The target was a YlxR domain-containing protein, possibly a single domain of it: MKQRKVPLRKCVACHEMMPKKQLIRVVKTPEDEVLIDLTGKKSGRGAYLCGKAACFKLAQKSKALDRALKHSVHPDIYEQLSRDFAAVEEEFLAAQGSVQDE

The starting binder was an antibody Fv: VH: EVKLVESGGGLVQPGGSLKLSCATSGFTVSKHIMYWVRQNSEKRLEWVAFILGSGGTTFYADIVKGRFTISRDNAKNTLYLQMSRLKSEDTAMYYCTRDKVRINDNGLILFYFGDWGQGTLVTVSA VL: DIQMTQTTSSLSASLGDRVTISCRASQDIFKRLNWYQQKPDGTVKLLIFYASNLESGVPSRFSGSGSGTDYSLTISNLEQEDIATYFCQQNLGSHVTFGGGTKLEIL

Here is the predicted structure of the unmutated complex.
Amino acid sequence: MKQRKVPLRKCVACHEMMPKKQLIRVVKTPEDEVLIDLTGKKSGRGAYLCGKAACFKLAQKSKALDRALKHSVHPDIYEQLSRDFAAVEEEFLAAQGSVQDE
Amino acid sequence: EVKLVESGGGLVQPGGSLKLSCATSGFTVSKHIMYWVRQNSEKRLEWVAFILGSGGTTFYADIVKGRFTISRDNAKNTLYLQMSRLKSEDTAMYYCTRDKVRINDNGLILFYFGDWGQGTLVTVSA
Amino acid sequence: DIQMTQTTSSLSASLGDRVTISCRASQDIFKRLNWYQQKPDGTVKLLIFYASNLESGVPSRFSGSGSGTDYSLTISNLEQEDIATYFCQQNLGSHVTFGGGTKLEIL
Repeated sequence: MKQRKVPLRKCVACHEMMPKKQLIRVVKTPEDEVLIDLTGKKSGRGAYLCGKAACFKLAQKSKALDRALKHSVHPDIYEQLSRDFAAVEEEFLAAQGSVQDE
Repeated sequence: EVKLVESGGGLVQPGGSLKLSCATSGFTVSKHIMYWVRQNSEKRLEWVAFILGSGGTTFYADIVKGRFTISRDNAKNTLYLQMSRLKSEDTAMYYCTRDKVRINDNGLILFYFGDWGQGTLVTVSA
Repeated sequence: DIQMTQTTSSLSASLGDRVTISCRASQDIFKRLNWYQQKPDGTVKLLIFYASNLESGVPSRFSGSGSGTDYSLTISNLEQEDIATYFCQQNLGSHVTFGGGTKLEIL
């Protein structure tokens, strides 16, 4: 039996719905740590962002993660997360071009 | 195997200029955050600059901003630090370092100074 | 910038001892704290990342702990090869900073 169900999620910054695999998950762990989760499998409350750098910056400015995670996110964490994403952005965009399972 | 080899250090007068090189092998320099870190004669470590893999955006410590330029040559797999208007306070061992991005079983991304070169000594004195 | 303070600059201990090296941040760094070992020959290695995670190939006698502003590195069953200077480092802010280092000598 083949399943082609594609889970959709909303980007908390731009509010577009898109396939979950094309979004970056930011997770609040049970230990209250706010981290990027590239696998989508980390335990905790998650929020999704587009792979666009502009959406991550918009989320930072608008405090979208604070609302979505129901947790105060310190400005320095926003900066650290933005820096982490920028560092892996090229690899993430390349993976979007090959999201299909083979 | 990852290798980072710094060169270009030496003795220079205050106000002078010097360009450091970091020859790398075992990885593609443009796919990593690359750093310069220095250690002074009191053995204190100080981050100097870094350059992002994606887009090549650069960041500098306040004390070197406007005087130092970090850059890379992707074809030569080499990192550079151009130093200008050198001061006695810039005397240090300069290390080239590479990020290590750790994605553990939970998918977290962590950055730290994962690999270090042997250093090249810069001495600024009259 | 975030200041990292290692108030103990030098420690002496005996083989087989347990030692703890402290590091304090000027603000909460949310466990964005790494530990490095610098051997006498100048070689620097990462030991611990994210406050408590052991880097691959580092002996299990090394451990890290802490949260908020207070962090520590513990070395149990000291061995001769542990003679080194140990540095903490925060990577929360865009201006990365190090502690002043703690030199460990074995009697």

The site comprised a target helix running from Asp76 to Glu90, a strand from Asp32 to Ile36, and nearby loop residues Leu38, Thr39 and Lys42. It mixed acidic side chains with hydrophobic ones, and Arg83 projected from the helix. The heavy chain initially packed around target Leu35 to Leu38 and Arg83 to Val88, while the light chain met the start of the helix and the strand.

Nothing was measured here: both structures and outcomes came from a prediction model. Each round was compared with the reference, the best design up to that point. Numbering is sequential along each chain rather than following an antibody scheme.

## Round 1: light-chain 30

Mutating light-chain Phe30 to Leu made the design rank lower. In CDR-L1, the ring had packed against target His74 and Ile77. The variant could not be placed reliably, but leucine's smaller surface may have covered that patch less well.

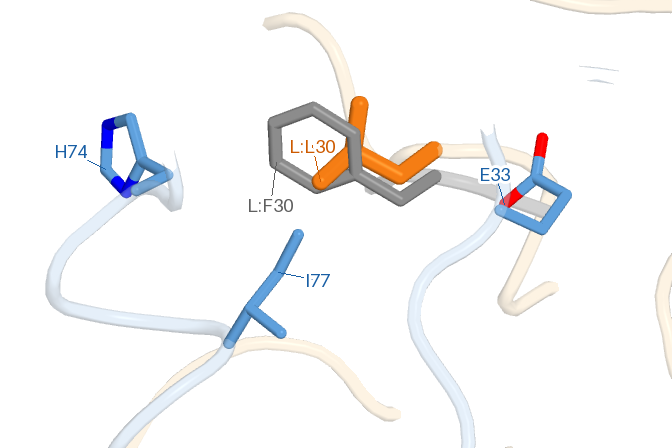
Light-chain Phe30 to Leu, overlaid on the earlier pose, with the old side chain gray, the new one orange and target Glu33, His74 and Ile77 blue. Throughout, dashed lines are the polar contacts of just the one model drawn; a bond that most other predictions lack is treated as absent in the text.

## Round 2: light-chain 32

With light-chain Arg32 to Tyr, the design was expected to be a weaker binder. This CDR-L1 arginine had hydrogen-bonded to the target's Val34 backbone and to Gln80, linking strand and helix. No dependable pose emerged for tyrosine, which lacks arginine's flexibility and charge.

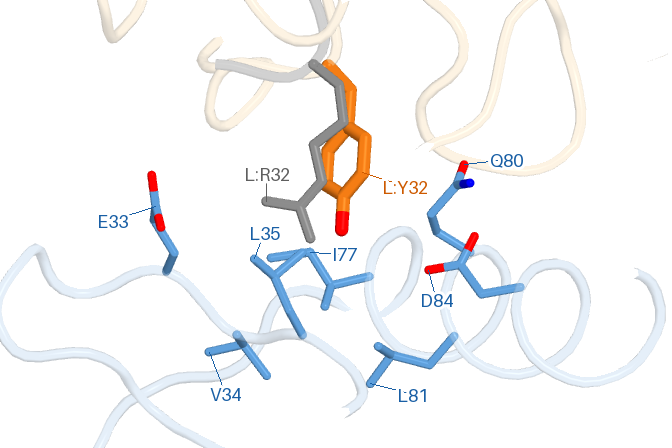
Light-chain Arg32 to Tyr near target Glu33, Val34 and Gln80.

## Round 3: heavy-chain 108 and 111, light-chain 30

Heavy-chain Leu108 to Phe and Phe111 to Tyr, together with light-chain Phe30 to Leu, ranked lower. The two CDR-H3 residues had rested on target Leu35 and Asp84, respectively. The new pose was uncertain, and because the light-chain mutation had already hurt alone, the other two could not be judged.

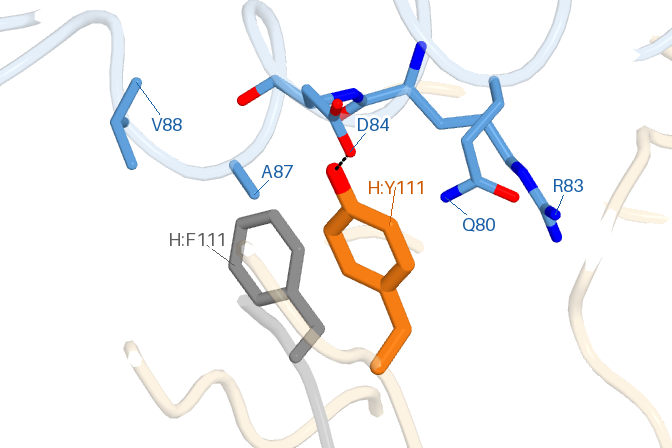
Heavy-chain Phe111 to Tyr near target Arg83, Asp84 and Ala87.

## Round 4: light-chain 32

Light-chain Arg32 to Thr left the design far less likely to bind, by the model. No trustworthy pose resulted. Threonine can form hydrogen bonds, but was probably too short to reach target Val34 and Gln80.

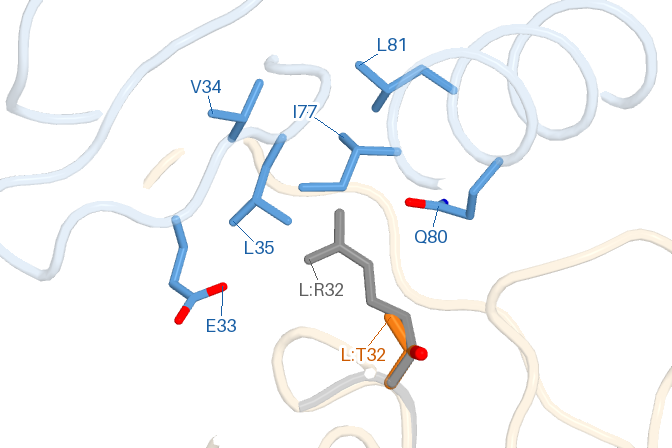
Light-chain Arg32 to Thr, overlaid on the earlier pose, near target Val34 and Gln80.

## Round 5: light-chain 32

Changing light-chain Arg32 to Glu gave a design that ranked far lower. Its placement was unresolved. A carboxylate cannot donate hydrogen bonds as arginine does, and it may also have been repelled by target Glu33.

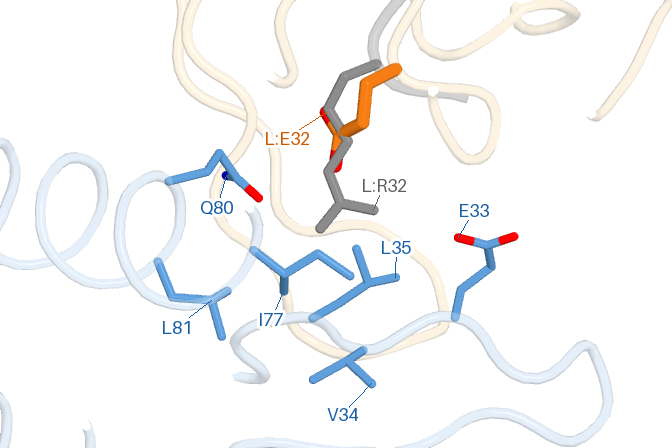
Light-chain Arg32 to Glu, overlaid on the earlier pose, near target Glu33, Val34 and Gln80.

## Round 6: light-chain 32 and 91

Pairing light-chain Arg32 to Thr with Asn91 to Thr produced what was expected to be a much weaker binder. Asn91, in CDR-L3, had bonded to target Arg83 through its own backbone. The model settled on no pose, and the arginine's loss alone could account for the drop.

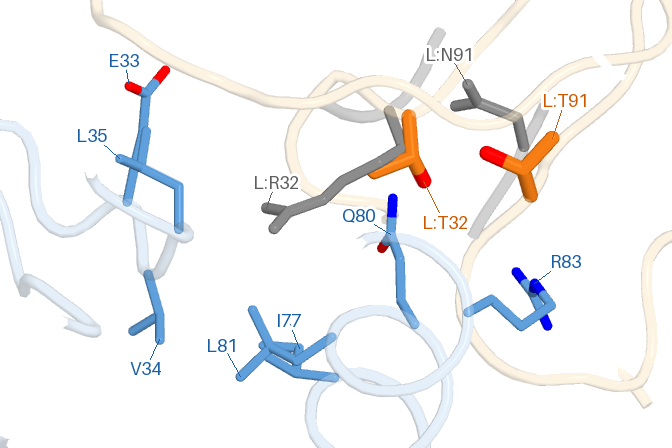
Light-chain Arg32 to Thr and Asn91 to Thr near target Val34, Gln80 and Arg83.

## Round 7: light-chain 27

Light-chain Gln27 to Arg ranked about level with the reference and was not kept. The CDR-L1 glutamine had only grazed target His74 and Asp76. Arginine formed a salt bridge with Asp76, and heavy-chain Ser54 picked up contact with target Glu89. Salt bridges at an interface's edge compete with water, which may explain the lack of benefit.

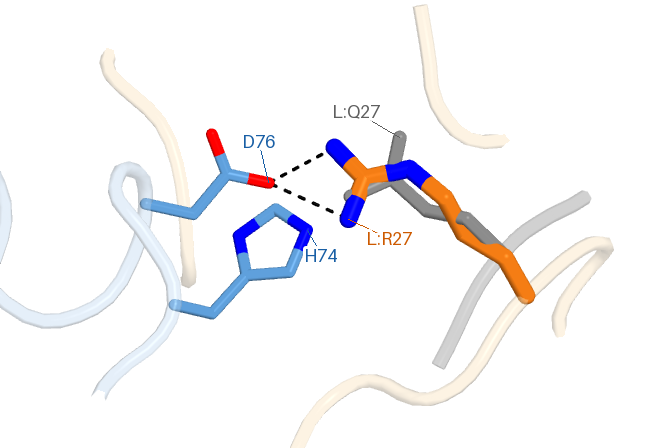
Light-chain Gln27 to Arg near target His74 and Asp76.

## Round 8: heavy-chain 107 and 109, light-chain 92

Heavy-chain Gly107 to Trp and Ile109 to Arg, plus light-chain Leu92 to Val, made binding less likely, by the model. Gly107 had hardly met the target, whereas Ile109 had nestled among target Ile36, Leu38 and Val88, and Leu92 had leaned on target Asp76 and Ile77. A charge in that hydrophobic cluster was a plausible culprit, though the uncertain pose and simultaneous mutations left this open.

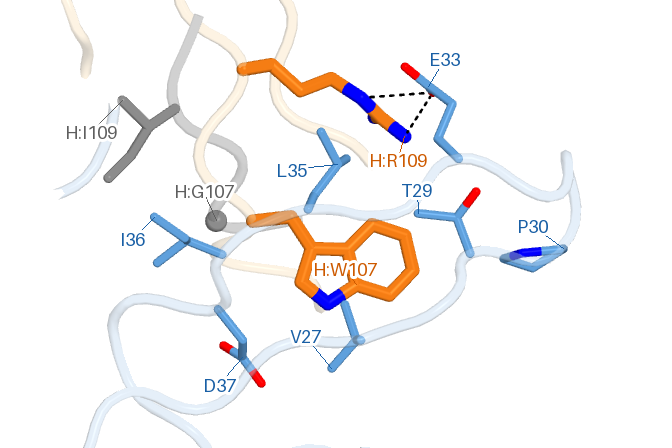
Heavy-chain Gly107 to Trp and Ile109 to Arg near target Leu35, Ile36 and Asp37.

## Round 9: heavy-chain 33

The design carrying heavy-chain Ile33 to Tyr ranked far lower. This CDR-H1 isoleucine had packed on target Ala87. A tiny alanine lets a partner approach the helix closely, so a large ring may not have fitted, although no reliable pose was available to show this.

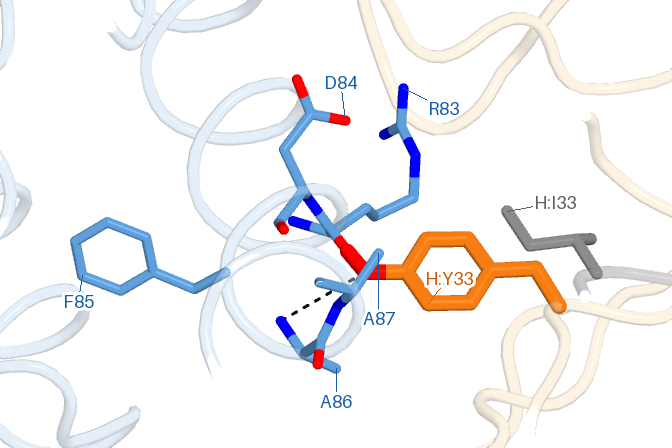
Heavy-chain Ile33 to Tyr near target Arg83, Ala86 and Ala87.

## Round 10: heavy-chain 50 and 54, light-chain 32

Heavy-chain Phe50 to Tyr and Ser54 to Val, with light-chain Arg32 to Lys, left the ranking essentially unchanged and were set aside. In CDR-H2, Tyr50 kept the packing on target Arg83 and added a hydrogen bond, while Val54 turned a glancing contact with target Glu89 into packing. Heavy-chain Ile103 also reached target Leu38.

Light-chain Lys32 lost both of arginine's hydrogen bonds and simply lay against target Gln80. A long, positive side chain may have sufficed there, or the heavy-chain mutations may have offset a loss.

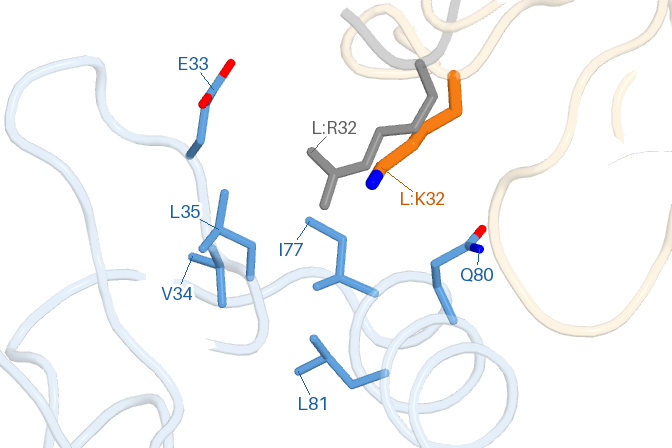
Light-chain Arg32 to Lys near target Glu33, Val34 and Gln80.

## Round 11: heavy-chain 108, light-chain 30 and 31

A much weaker binder was expected from heavy-chain Leu108 to Ser combined with light-chain Phe30 to Tyr and Lys31 to Asn. The mutations shrank the hydrophobic partner of target Leu35, added a hydroxyl to the ring beside target Ile77, and removed a positive charge near target Glu33. Any of these could have mattered, and the model found no convincing pose.

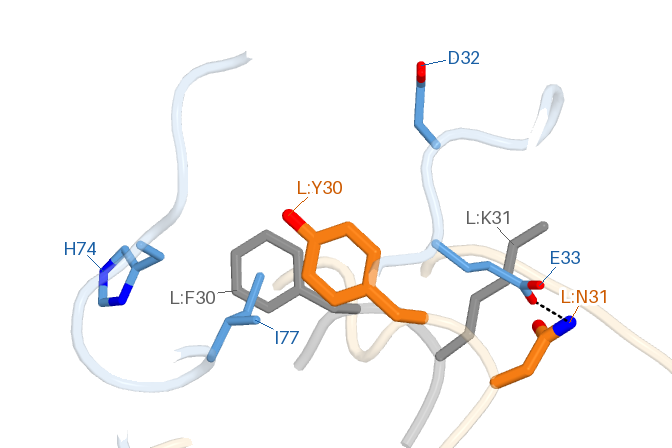
Light-chain Phe30 to Tyr and Lys31 to Asn near target Glu33, His74 and Ile77.

## Round 12: heavy-chain 106

Heavy-chain Asn106 to Glu ranked higher and became the reference. The CDR-H3 asparagine had only brushed target Lys42, whereas glutamate hydrogen-bonded to it through its own backbone. Opposite charges may have drawn the loop in, but no salt bridge appeared.

The pose also shifted. Heavy-chain Tyr35 bonded to target Arg83, and heavy-chain Phe59 and Ile103 packed on target Glu79 and Leu38, respectively. Light-chain Phe30, Asn91 and Leu92 lost their respective contacts with target His74, Arg83 and Asp76. The gain may therefore have come from reseating the whole interface.

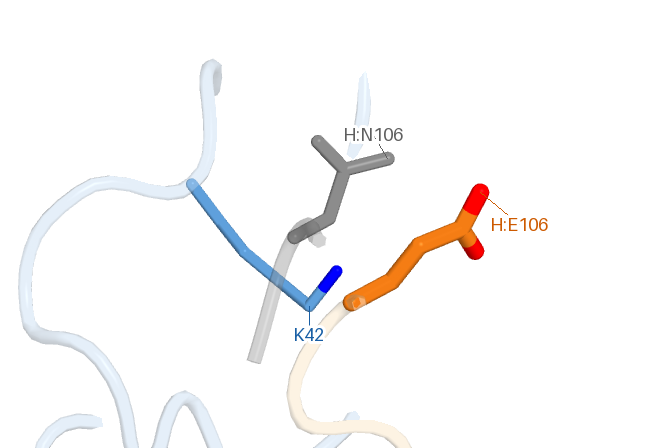
Heavy-chain Asn106 to Glu beside target Lys42.

## Round 13: heavy-chain 103 and 109, light-chain 93

Heavy-chain Ile103 to Met and Ile109 to Val, alongside light-chain Gly93 to Arg, were expected to give a weaker binder. Met103 left target Leu38 and Val88 for Thr39. Val109 kept Leu38 and made a backbone-to-backbone bond with target Ile36, but no longer packed on Ile36 or Val88. Arg93, replacing a loosely contacting glycine, formed a salt bridge with target Asp76 and a bond from its backbone to target Arg83.

As the pose moved, light-chain Phe30 and Lys31 gained contacts, but heavy-chain Tyr35, Phe50 and Leu52 all released target Arg83. The new polar bonds apparently did not repay the lost packing.

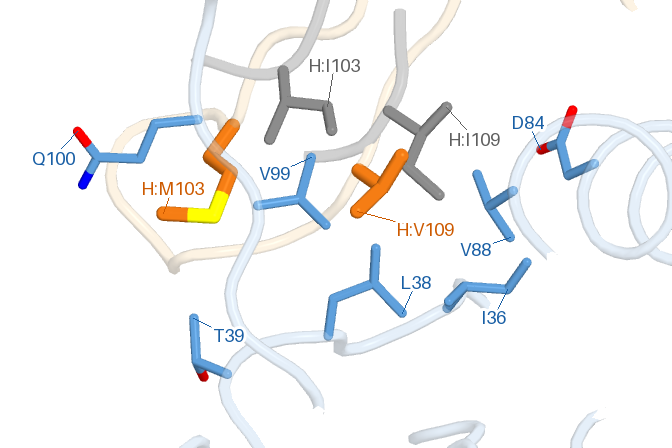
Heavy-chain Ile109 to Val and Ile103 to Met near target Ile36, Leu38, Thr39 and Val88.

## Round 14: heavy-chain 53, light-chain 94

With heavy-chain Gly53 to Arg and light-chain Ser94 to Gly, the design was more likely to bind, by the model, and became the reference. The CDR-H2 glycine had made no lasting contact. Arginine packed on target Ala87 and bonded to the backbone of target Ala86 and Ala87, a natural role for a long hydrogen-bond donor.

Light-chain Gly94 gave up serine's contacts with target Glu79 and Gln80 but held target Asp76 through its backbone. Heavy-chain Tyr35 and Leu52 lost contact with target Arg83. Neither mutation was tested alone, so the credit belonged to the pair.

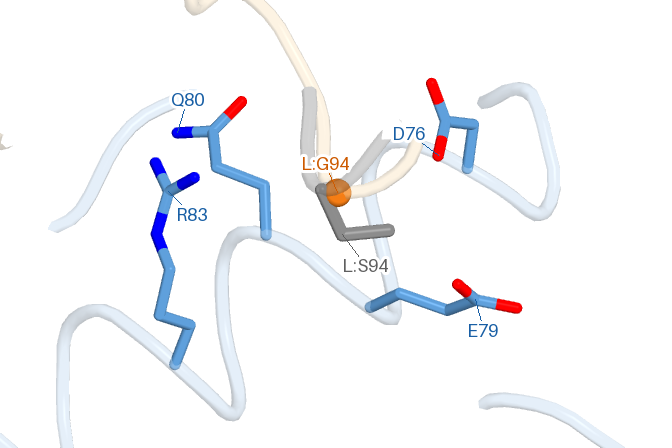
Light-chain Ser94 to Gly near target Asp76, Glu79 and Gln80.

## Round 15: heavy-chain 59 and 101, light-chain 92

Heavy-chain Phe59 to Lys and Val101 to Tyr, plus light-chain Leu92 to Arg, ranked far lower. Lys59 added a salt bridge to its packing on target Glu79. Tyr101 extended from target Ala87 to Val88 and bonded to Glu91. Arg92 traded packing on target Ile77 for a bond from its backbone to target Gln80.

Meanwhile, heavy-chain Ile103 lost target Val88, and light-chain Gly94 and His95 lost backbone bonds to target Asp76. These losses may have contributed, but the contacts did not readily explain so large a fall.

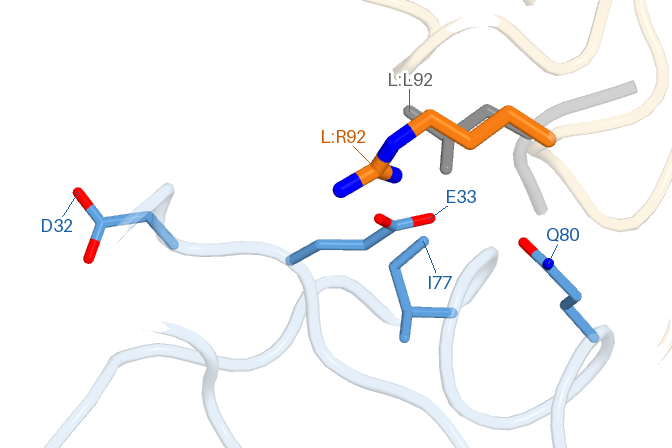
Light-chain Leu92 to Arg near target Glu33, Ile77 and Gln80.

## Round 16: heavy-chain 107 and 111, light-chain 92

Combining heavy-chain Gly107 to Phe and Phe111 to His with light-chain Leu92 to Tyr yielded a design expected to be a stronger binder, and it became the reference. Phe107 packed on target Thr39, which glycine had scarcely reached. His111 kept target Arg83 and exchanged Ala87 for packing and a hydrogen bond with Asp84, a polar ring suiting a charged neighbor. Tyr92 kept target Ile77, added Glu33 and bonded to the Val34 backbone.

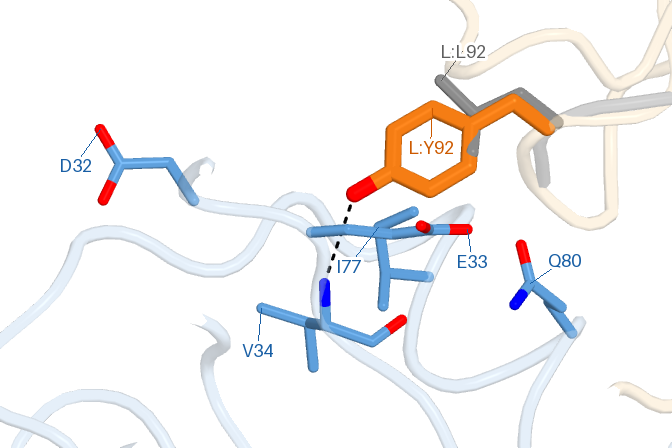
Light-chain Leu92 to Tyr near target Glu33, Val34 and Ile77.

## Round 17: light-chain 92

Reverting light-chain Tyr92 to Leu made little difference to the ranking, and the reference kept tyrosine. Leucine only skimmed the target, losing the packing and the bond to target Val34, while light-chain Gly93 lost its backbone bond to target Gln80. Tyrosine's contacts thus looked dispensable, suggesting that the previous gain came mainly from one or both heavy-chain mutations.

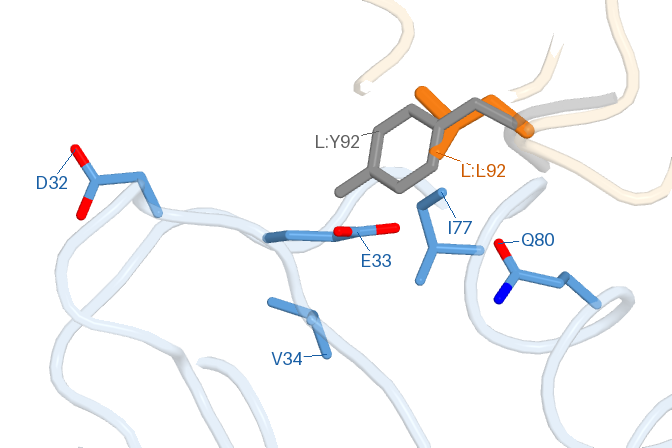
Light-chain Tyr92 to Leu near target Glu33, Val34 and Ile77.

## What the predictions favored

The best design came from round 16: VH: EVKLVESGGGLVQPGGSLKLSCATSGFTVSKHIMYWVRQNSEKRLEWVAFILRSGGTTFYADIVKGRFTISRDNAKNTLYLQMSRLKSEDTAMYYCTRDKVRINDEFLILHYFGDWGQGTLVTVSA VL: DIQMTQTTSSLSASLGDRVTISCRASQDIFKRLNWYQQKPDGTVKLLIFYASNLESGVPSRFSGSGSGTDYSLTISNLEQEDIATYFCQQNYGGHVTFGGGTKLEIL

It ranked far higher than the start, with a confidently predicted interface. It carried heavy-chain Arg53, Glu106, Phe107 and His111, and light-chain Tyr92 and Gly94.

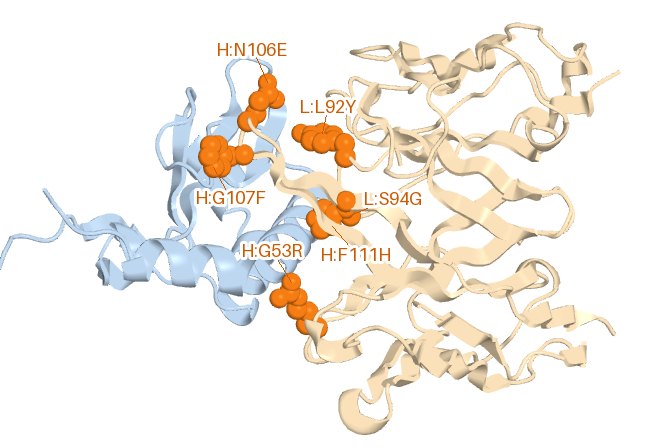
The whole final complex, with the target pale blue, the binder pale orange and side chains that differ from the start as orange spheres.

The predictions favored hydrophobic cover for target Ile36, Leu38 and Val88, supplied by heavy-chain Ile103 and Ile109, and a compact residue at heavy-chain 33 against target Ala87. Target Arg83 was held by heavy-chain Tyr35, Phe50 and His111 and light-chain Asn91. Around this core, an acid at heavy-chain 106 helped on its own. A long donor at heavy-chain 53, an aromatic at 107, a polar ring at 111 and glycine at light-chain 94 were supported only in combination.

On the light chain, the model preferred phenylalanine to leucine at 30 and a long, positive side chain at 32, where arginine ended in a salt bridge with target Glu33. Position 92 accepted either leucine or tyrosine.

The predictions argued against short, acidic or aromatic residues at light-chain 32 and a bulky ring at heavy-chain 33. They also cautioned against trading packing for charge pairs, since no variant that added a salt bridge to target Asp76 or Glu79 ranked higher.